Designing a nanobody against a bacterial plasmid stabilization protein

The target is a bacterial plasmid stabilization system protein, or possibly one domain of it. The site spans helices, a strand and an adjoining loop, and mixes charged and nonpolar side chains.

Target sequence: MAEFEIFFKESVWKDIKKIPKKDLRKILKKIENLSDEPRPPGCEKLTGQERYRLRQGRYRIVYSIQENELTVWIVKISHRKDIYR

Starting nanobody: DVQLVESGGGLVQPGGSLRLSCAASGFTFDVYYMGWFRQAPGKEREFIGSISRDGSKTFYAVSEKGRFTISRDNSKNTLYLQMNSLRPEDTAVYYCAAALVKTRSDNPRYWGQGTLVTVSS

Structure prediction before any mutation:
């Protein structure tokens, strides 16, 4: 079984600072599961891009998959409210 | 600023015990996996073990052979390493480290400066 290594884009560390601890724990658990299955049930491939999106509560996790390198890059974590605005 | 500061290292005789501490500041301690590594002179840094965010699960490298125990106290932002039955080959600089998620590679975000443990008669 392939196990993917998870990296965070540097800009995401700013996103993480804004997230309440309770929500962050749930988000991080969902991200961890990408290591075993980078395309879990509920993921959406974004149109015209090699990027994927998962939801956790009111948050959206955008990531990319590098199949040849067995890596997942977390690109953005945002609140649905931020997107609506 | 994030800081990880190890303490409790020193000289100990073979067969002895030592408890290392790692004091953390500047980040939300209880959302990170914490781990211990060591580096002996002339060797690569070696993974010892890690502990989950809430302390409920620990993961040890096979090489430690059940002599070491990792724990954490999230109320004190402190990580611990209890080392028993110490041997001369345990002589190394011991480092604590913090990672946001558990991955297949040991690529922690933050590292301490290290504390020296010398096991010698």

All structures and binding effects here are computed, not measured. Numbering runs sequentially along each chain. Every trial mutates the baseline, meaning the best nanobody so far, in its binding loops, CDR1 to CDR3. Residues belong to the nanobody unless marked as the target's.

Problem 1. V31 rests against target K21 and L24, while R104 and R109 form salt bridges with target E5 and E10, respectively. What do V31Q, R104H and R109D do together?

Solution. Predicted binding is far worse, and the baseline stays. No reliable pose emerges, but placing an acid near target E10 may turn attraction into repulsion.

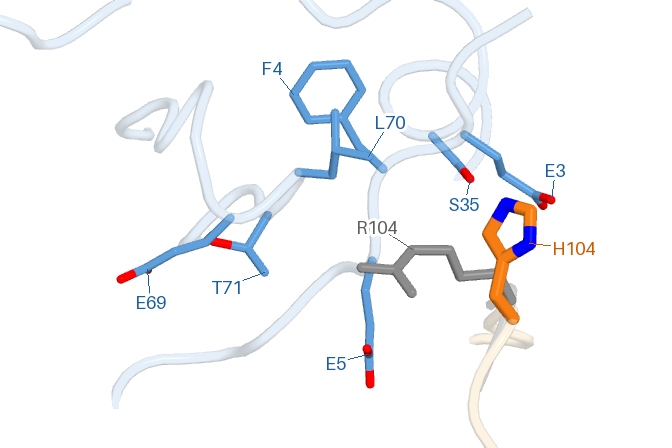
R104H overlaid on the earlier pose near target E3, E5 and L70, with the old side chain gray, the new orange and the target blue. These views use one predicted model apiece and draw its polar contacts as dashes; a bond that most other predictions lack is treated as absent in the text.

Problem 2. Y33 touches target E32, and R53 pairs with that glutamate while contacting target L28. How do Y33N and R53W fare?

Solution. The variant is predicted to bind about as well and is not kept. N33 has no stable contact, while W53 lies against target R25, so new packing may offset the losses.

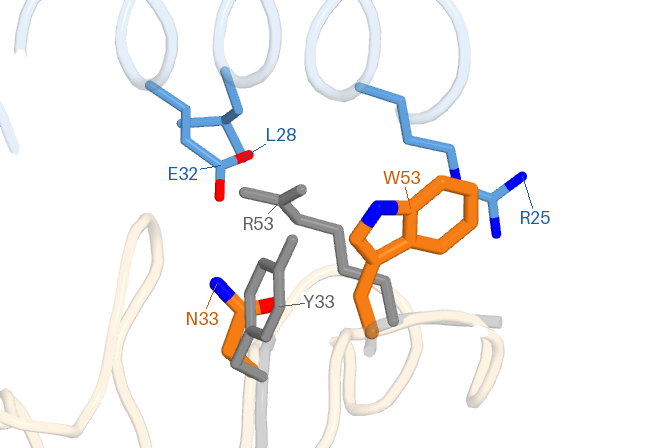
R53W and Y33N with target R25, L28 and E32.

Problem 3. R53 pairs with target E32. R104 pairs with target E5 and hydrogen bonds to the backbone of target E3 and L70. What follows from R53D and R104T?

Solution. Predicted binding hardly changes, so the baseline stands. T104 loses the arginine's contacts, but D53 bridges to target R25. Position 53 can apparently find a partner with either charge.

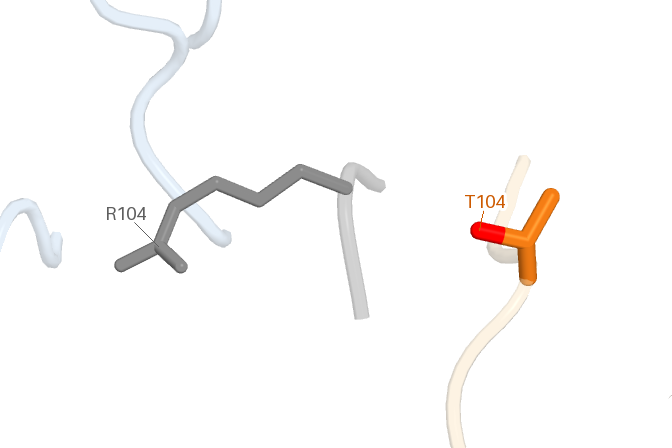
R104T, with the old binder overlaid on the new pose.

Problem 4. R53, R104 and R109 each pair with a target glutamate, and R109 also touches target W13. What happens with R53Y, R104N and R109Y?

Solution. This design is predicted to bind worse and is dropped. Y53 meets target R25, Y109 retains target W13, and N104 has no lasting partner. Aromatic packing probably cannot repay three lost salt bridges.

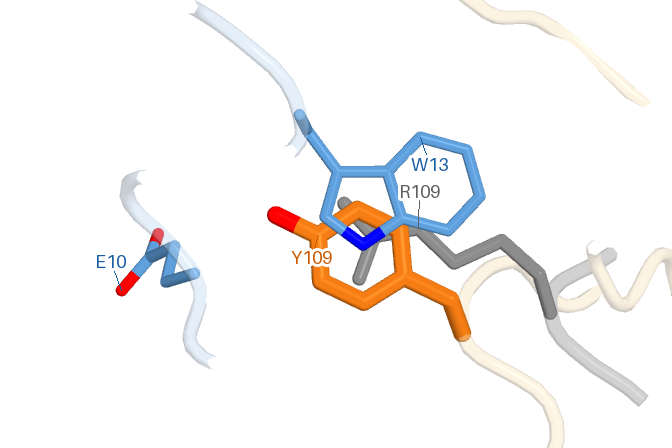
R109Y with target E10 and W13.

Problem 5. K102 only grazes target E32, whereas R104 engages target E3, E5 and L70. What is the effect of K102N and R104N?

Solution. Modelled binding is about the same, leaving the baseline in place. Neither asparagine holds a contact, which suggests that R104 contributes less here than its bonds imply.

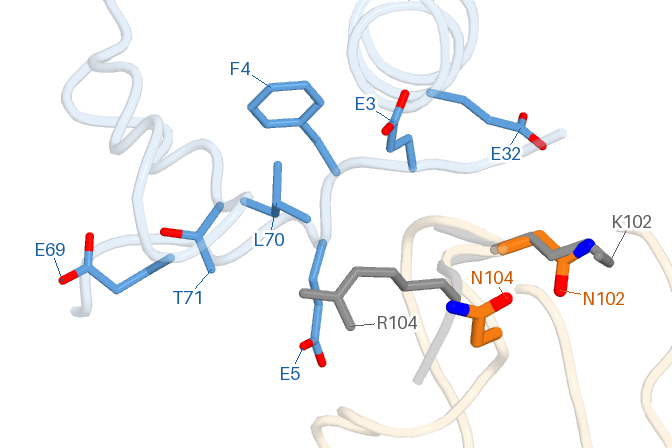
R104N and K102N with target E3, E5, E32 and L70.

Problem 6. In CDR1, V31 contacts target K21 and L24, and Y32 leans on target W13. How do V31L and Y32F compare?

Solution. The variant is predicted to bind better and becomes the baseline. L31 lies against target K21 and R25, and F32 retains target W13. Leucine may fit the carbon stems of those basic residues more closely, though neither mutation is tested alone.

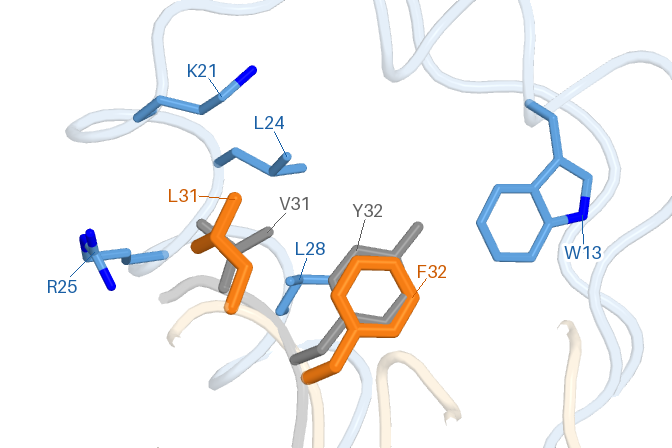
V31L and Y32F with target W13, K21, L24 and R25.

Problem 7. D30 forms a salt bridge with target R25, as R109 does with target E10. What comes of D30W and R109D?

Solution. Computed binding is far worse, so both are discarded. The nanobody cannot be placed with confidence. Removing one charge and reversing another plausibly spoils the match to both partners.

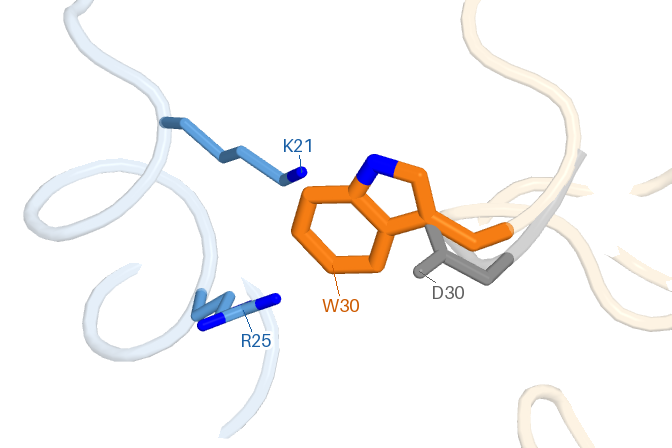
D30W with target K21 and R25.

Problem 8. In this baseline, R53 pairs with target E32 and K102 with target E3. What do R53W and K102P do?

Solution. Together they are predicted to bind better, and both carry forward. W53 rests on target R25 and P102 on target E32. Proline may usefully stiffen CDR3, but its share cannot be separated from the tryptophan's.

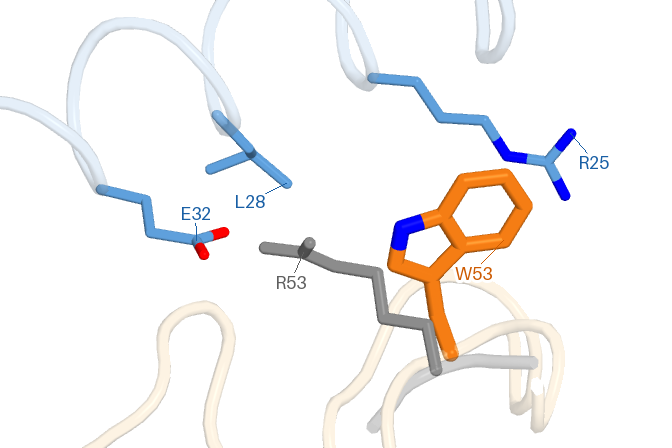
R53W with target R25, L28 and E32.

Problem 9. In CDR3, P102 sits against target E32 and N107 against target F7. How do P102H and N107Y fare?

Solution. The variant is predicted to bind far worse and is set aside. H102 only brushes target E32, while Y107 still meets target F7. T103 and S105 lose hydrogen bonds to target E5, suggesting that the loop fits the strand less well.

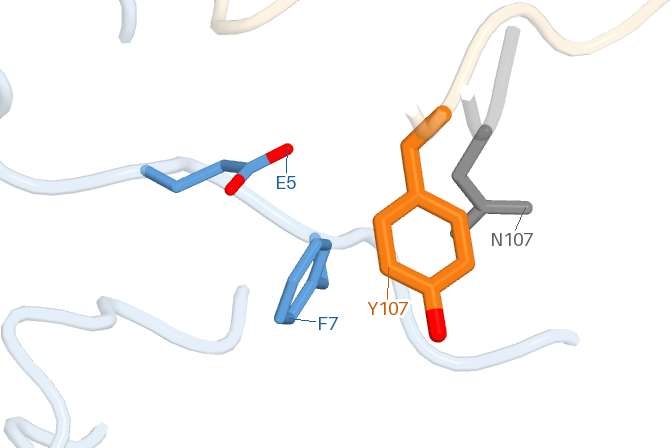
N107Y with target E5 and F7.

Problem 10. Y33 hydrogen bonds to target E32, which P102 also touches. What happens with Y33N and P102Y?

Solution. Binding is expected to be worse, and the baseline holds. Y102 makes a backbone hydrogen bond to target E32, but N33 disengages and T103 loses its bond to target E5. Replacing proline may again disturb the loop.

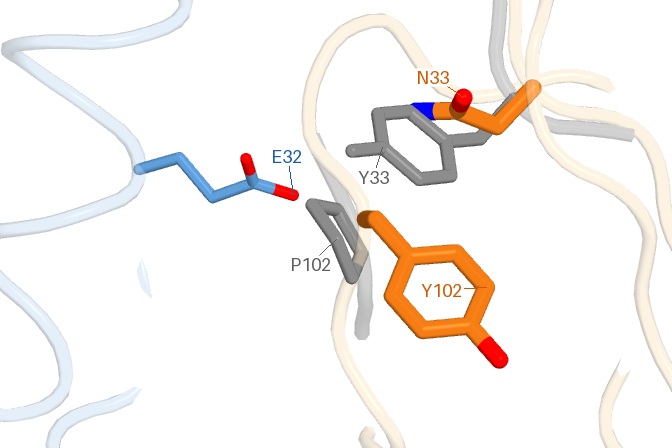
P102Y and Y33N with target E32.

Problem 11. T28 skims target K21, and L31 nestles against target K21 and L24. What follows from T28L and L31G?

Solution. The prediction is far worse binding, so neither is kept. The new leucine reaches target K21, but G31 scarcely meets target R25, and D30 loses its bridge to that arginine. Glycine probably leaves a gap and loosens CDR1.

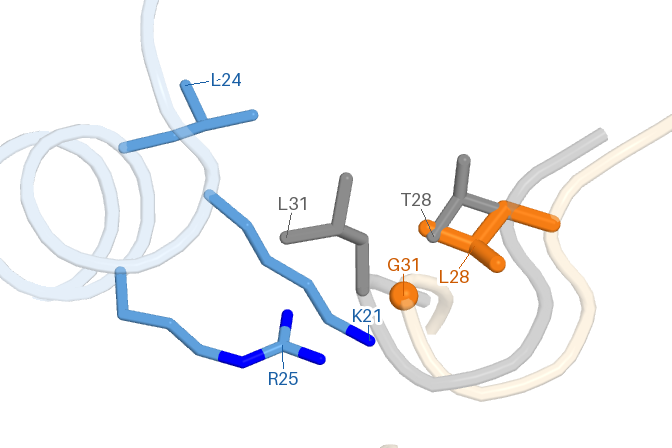
L31G and T28L with target K21, L24 and R25.

Problem 12. L31 contacts target K21 and L24, and N107 contacts target F7. What if L31G comes with N107D?

Solution. This pair is also predicted to bind far worse and is dropped. There is no dependable pose to interpret, although the shared L31G points toward the missing leucine.

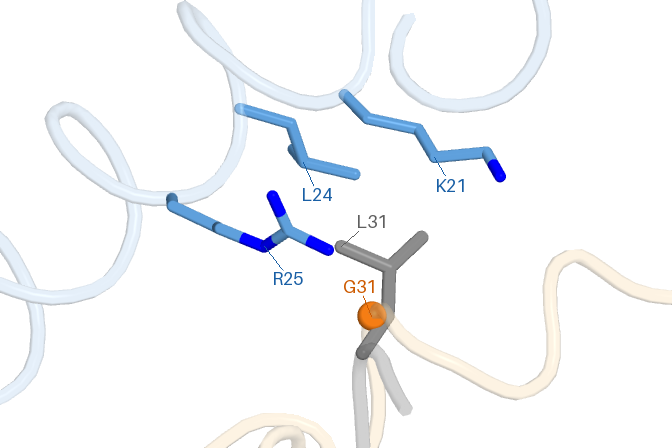
L31G with target K21, L24 and R25.

Problem 13. Y33 hydrogen bonds to target E32, W53 lies on target R25, and P108 has no regular partner. What do Y33A, W53D and P108S do?

Solution. The design is predicted to bind better and becomes the baseline. D53 forms a salt bridge with target K29, while A33 and S108 make no stable contacts. T28 gains a hydrogen bond to target K21, L31 reaches target L28, and R104 pairs with target E5. An acid in CDR2 likely suits this basic stretch of helix, though the gain belongs to the three mutations jointly.

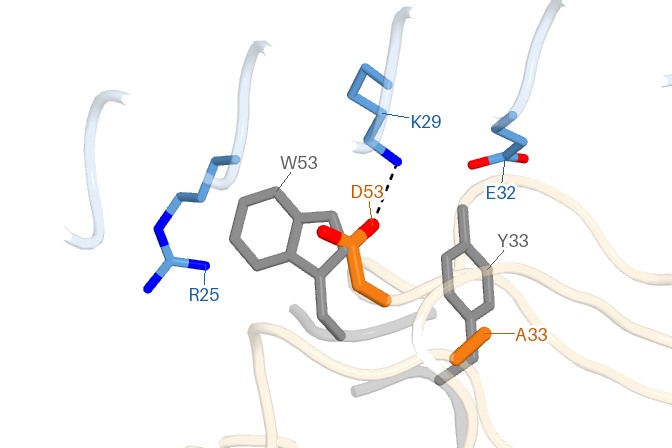
W53D and Y33A with target R25, K29 and E32.

Problem 14. P102 touches target E32, and R104 holds target E5 through a salt bridge and a backbone hydrogen bond. How do P102N and R104S compare?

Solution. Modelled binding is far worse, and the baseline stays. S104 hydrogen bonds to target E5, but T103 no longer does, and N102 hardly reaches target E32. Since replacing R104 is tolerated in trials 3 and 5, losing proline seems the likelier cause.

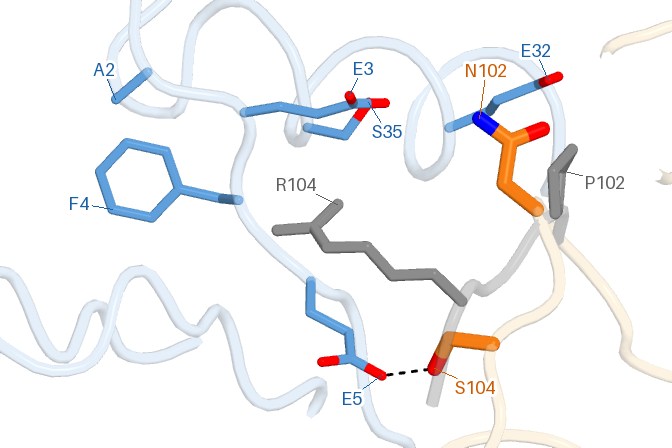
R104S and P102N with target E3, E5 and E32.

Problem 15. D53 pairs with target K29, and S105 lightly touches target E5 and F7. What is the effect of D53Q and S105I?

Solution. They are predicted to bind far worse and are discarded. I105 presses against target E5 and F7, but the salt bridges at positions 53 and 104 vanish, and the nanobody's K57 lies near target K29. Poorer charge matching probably outweighs the added packing.

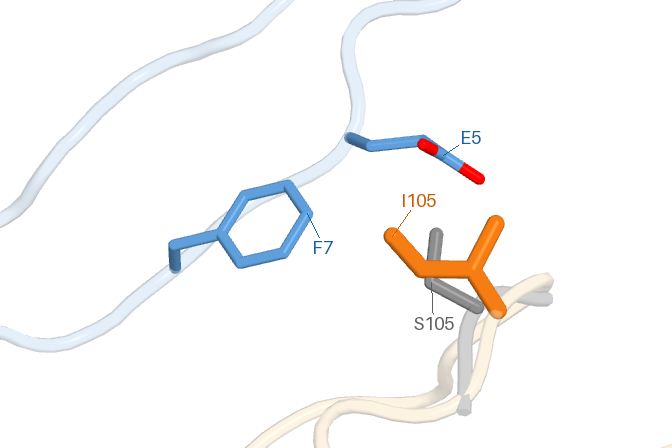
S105I with target E5 and F7.

Problem 16. F32 rests on target W13, S52 grazes target K29 and E32, and R104 pairs with target E5. What comes of F32V, S52D and R104K?

Solution. Predicted binding is far worse, so the baseline remains. V32 and D52 lack stable contacts, and K104 only brushes target E5. The pose shifts, bringing the nanobody's V2 and F27 against target W13, perhaps because valine cannot fill the space of the ring at 32.

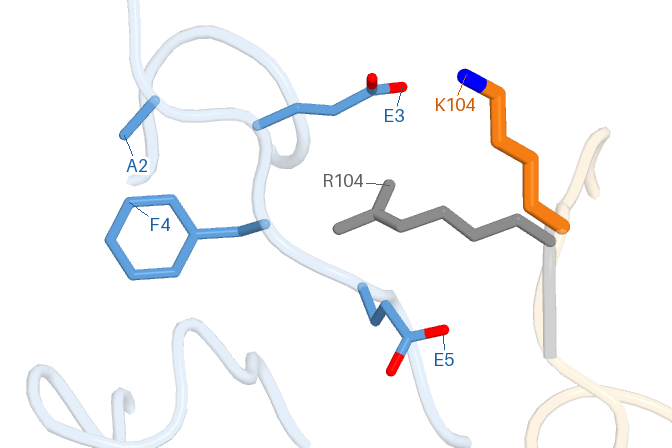
R104K with target A2, E3, F4 and E5.

The best design comes from trial 13 and is predicted to bind far better than the start, with a confidently modelled interface. Relative to the start, it carries V31L, Y32F, Y33A, R53D, K102P and P108S.

Final nanobody: DVQLVESGGGLVQPGGSLRLSCAASGFTFDLFAMGWFRQAPGKEREFIGSISDDGSKTFYAVSEKGRFTISRDNSKNTLYLQMNSLRPEDTAVYYCAAALVPTRSDNSRYWGQGTLVTVSS

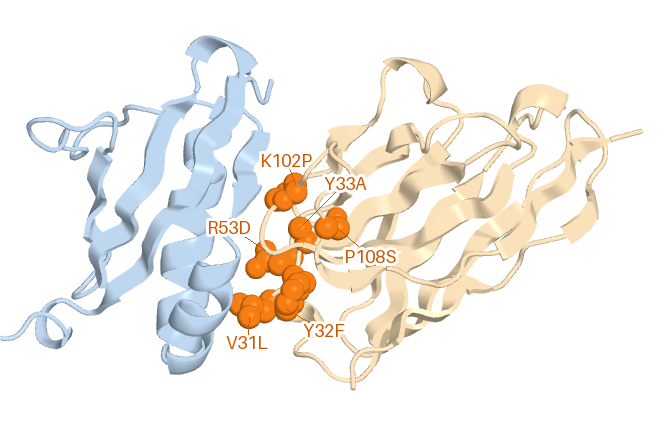
The final complex, with the target pale blue, the binder pale orange and side chains that differ from the start as orange spheres.

The predictions favor a nonpolar center bordered by matched charges, although combined mutations leave individual roles uncertain. In the center, leucine at 31 covers target L24, R25 and L28, and an aromatic ring at 32 meets target W13. L100 and V101, never mutated, together cover target I6, F8, W13 and I16.

Around this center, the predictions favor acids at 30 and 53 facing target R25 and K29, and arginine at 109 facing target E10. Proline at 102 appears to help hold T103 against target E5. R104 pairs with the same glutamate but seems replaceable in the starting design. The changes to avoid, judging by predicted binding, are glycine at 31, an acid at 109, loss of the ring at 32, replacement of P102, and trading several salt bridges for packing.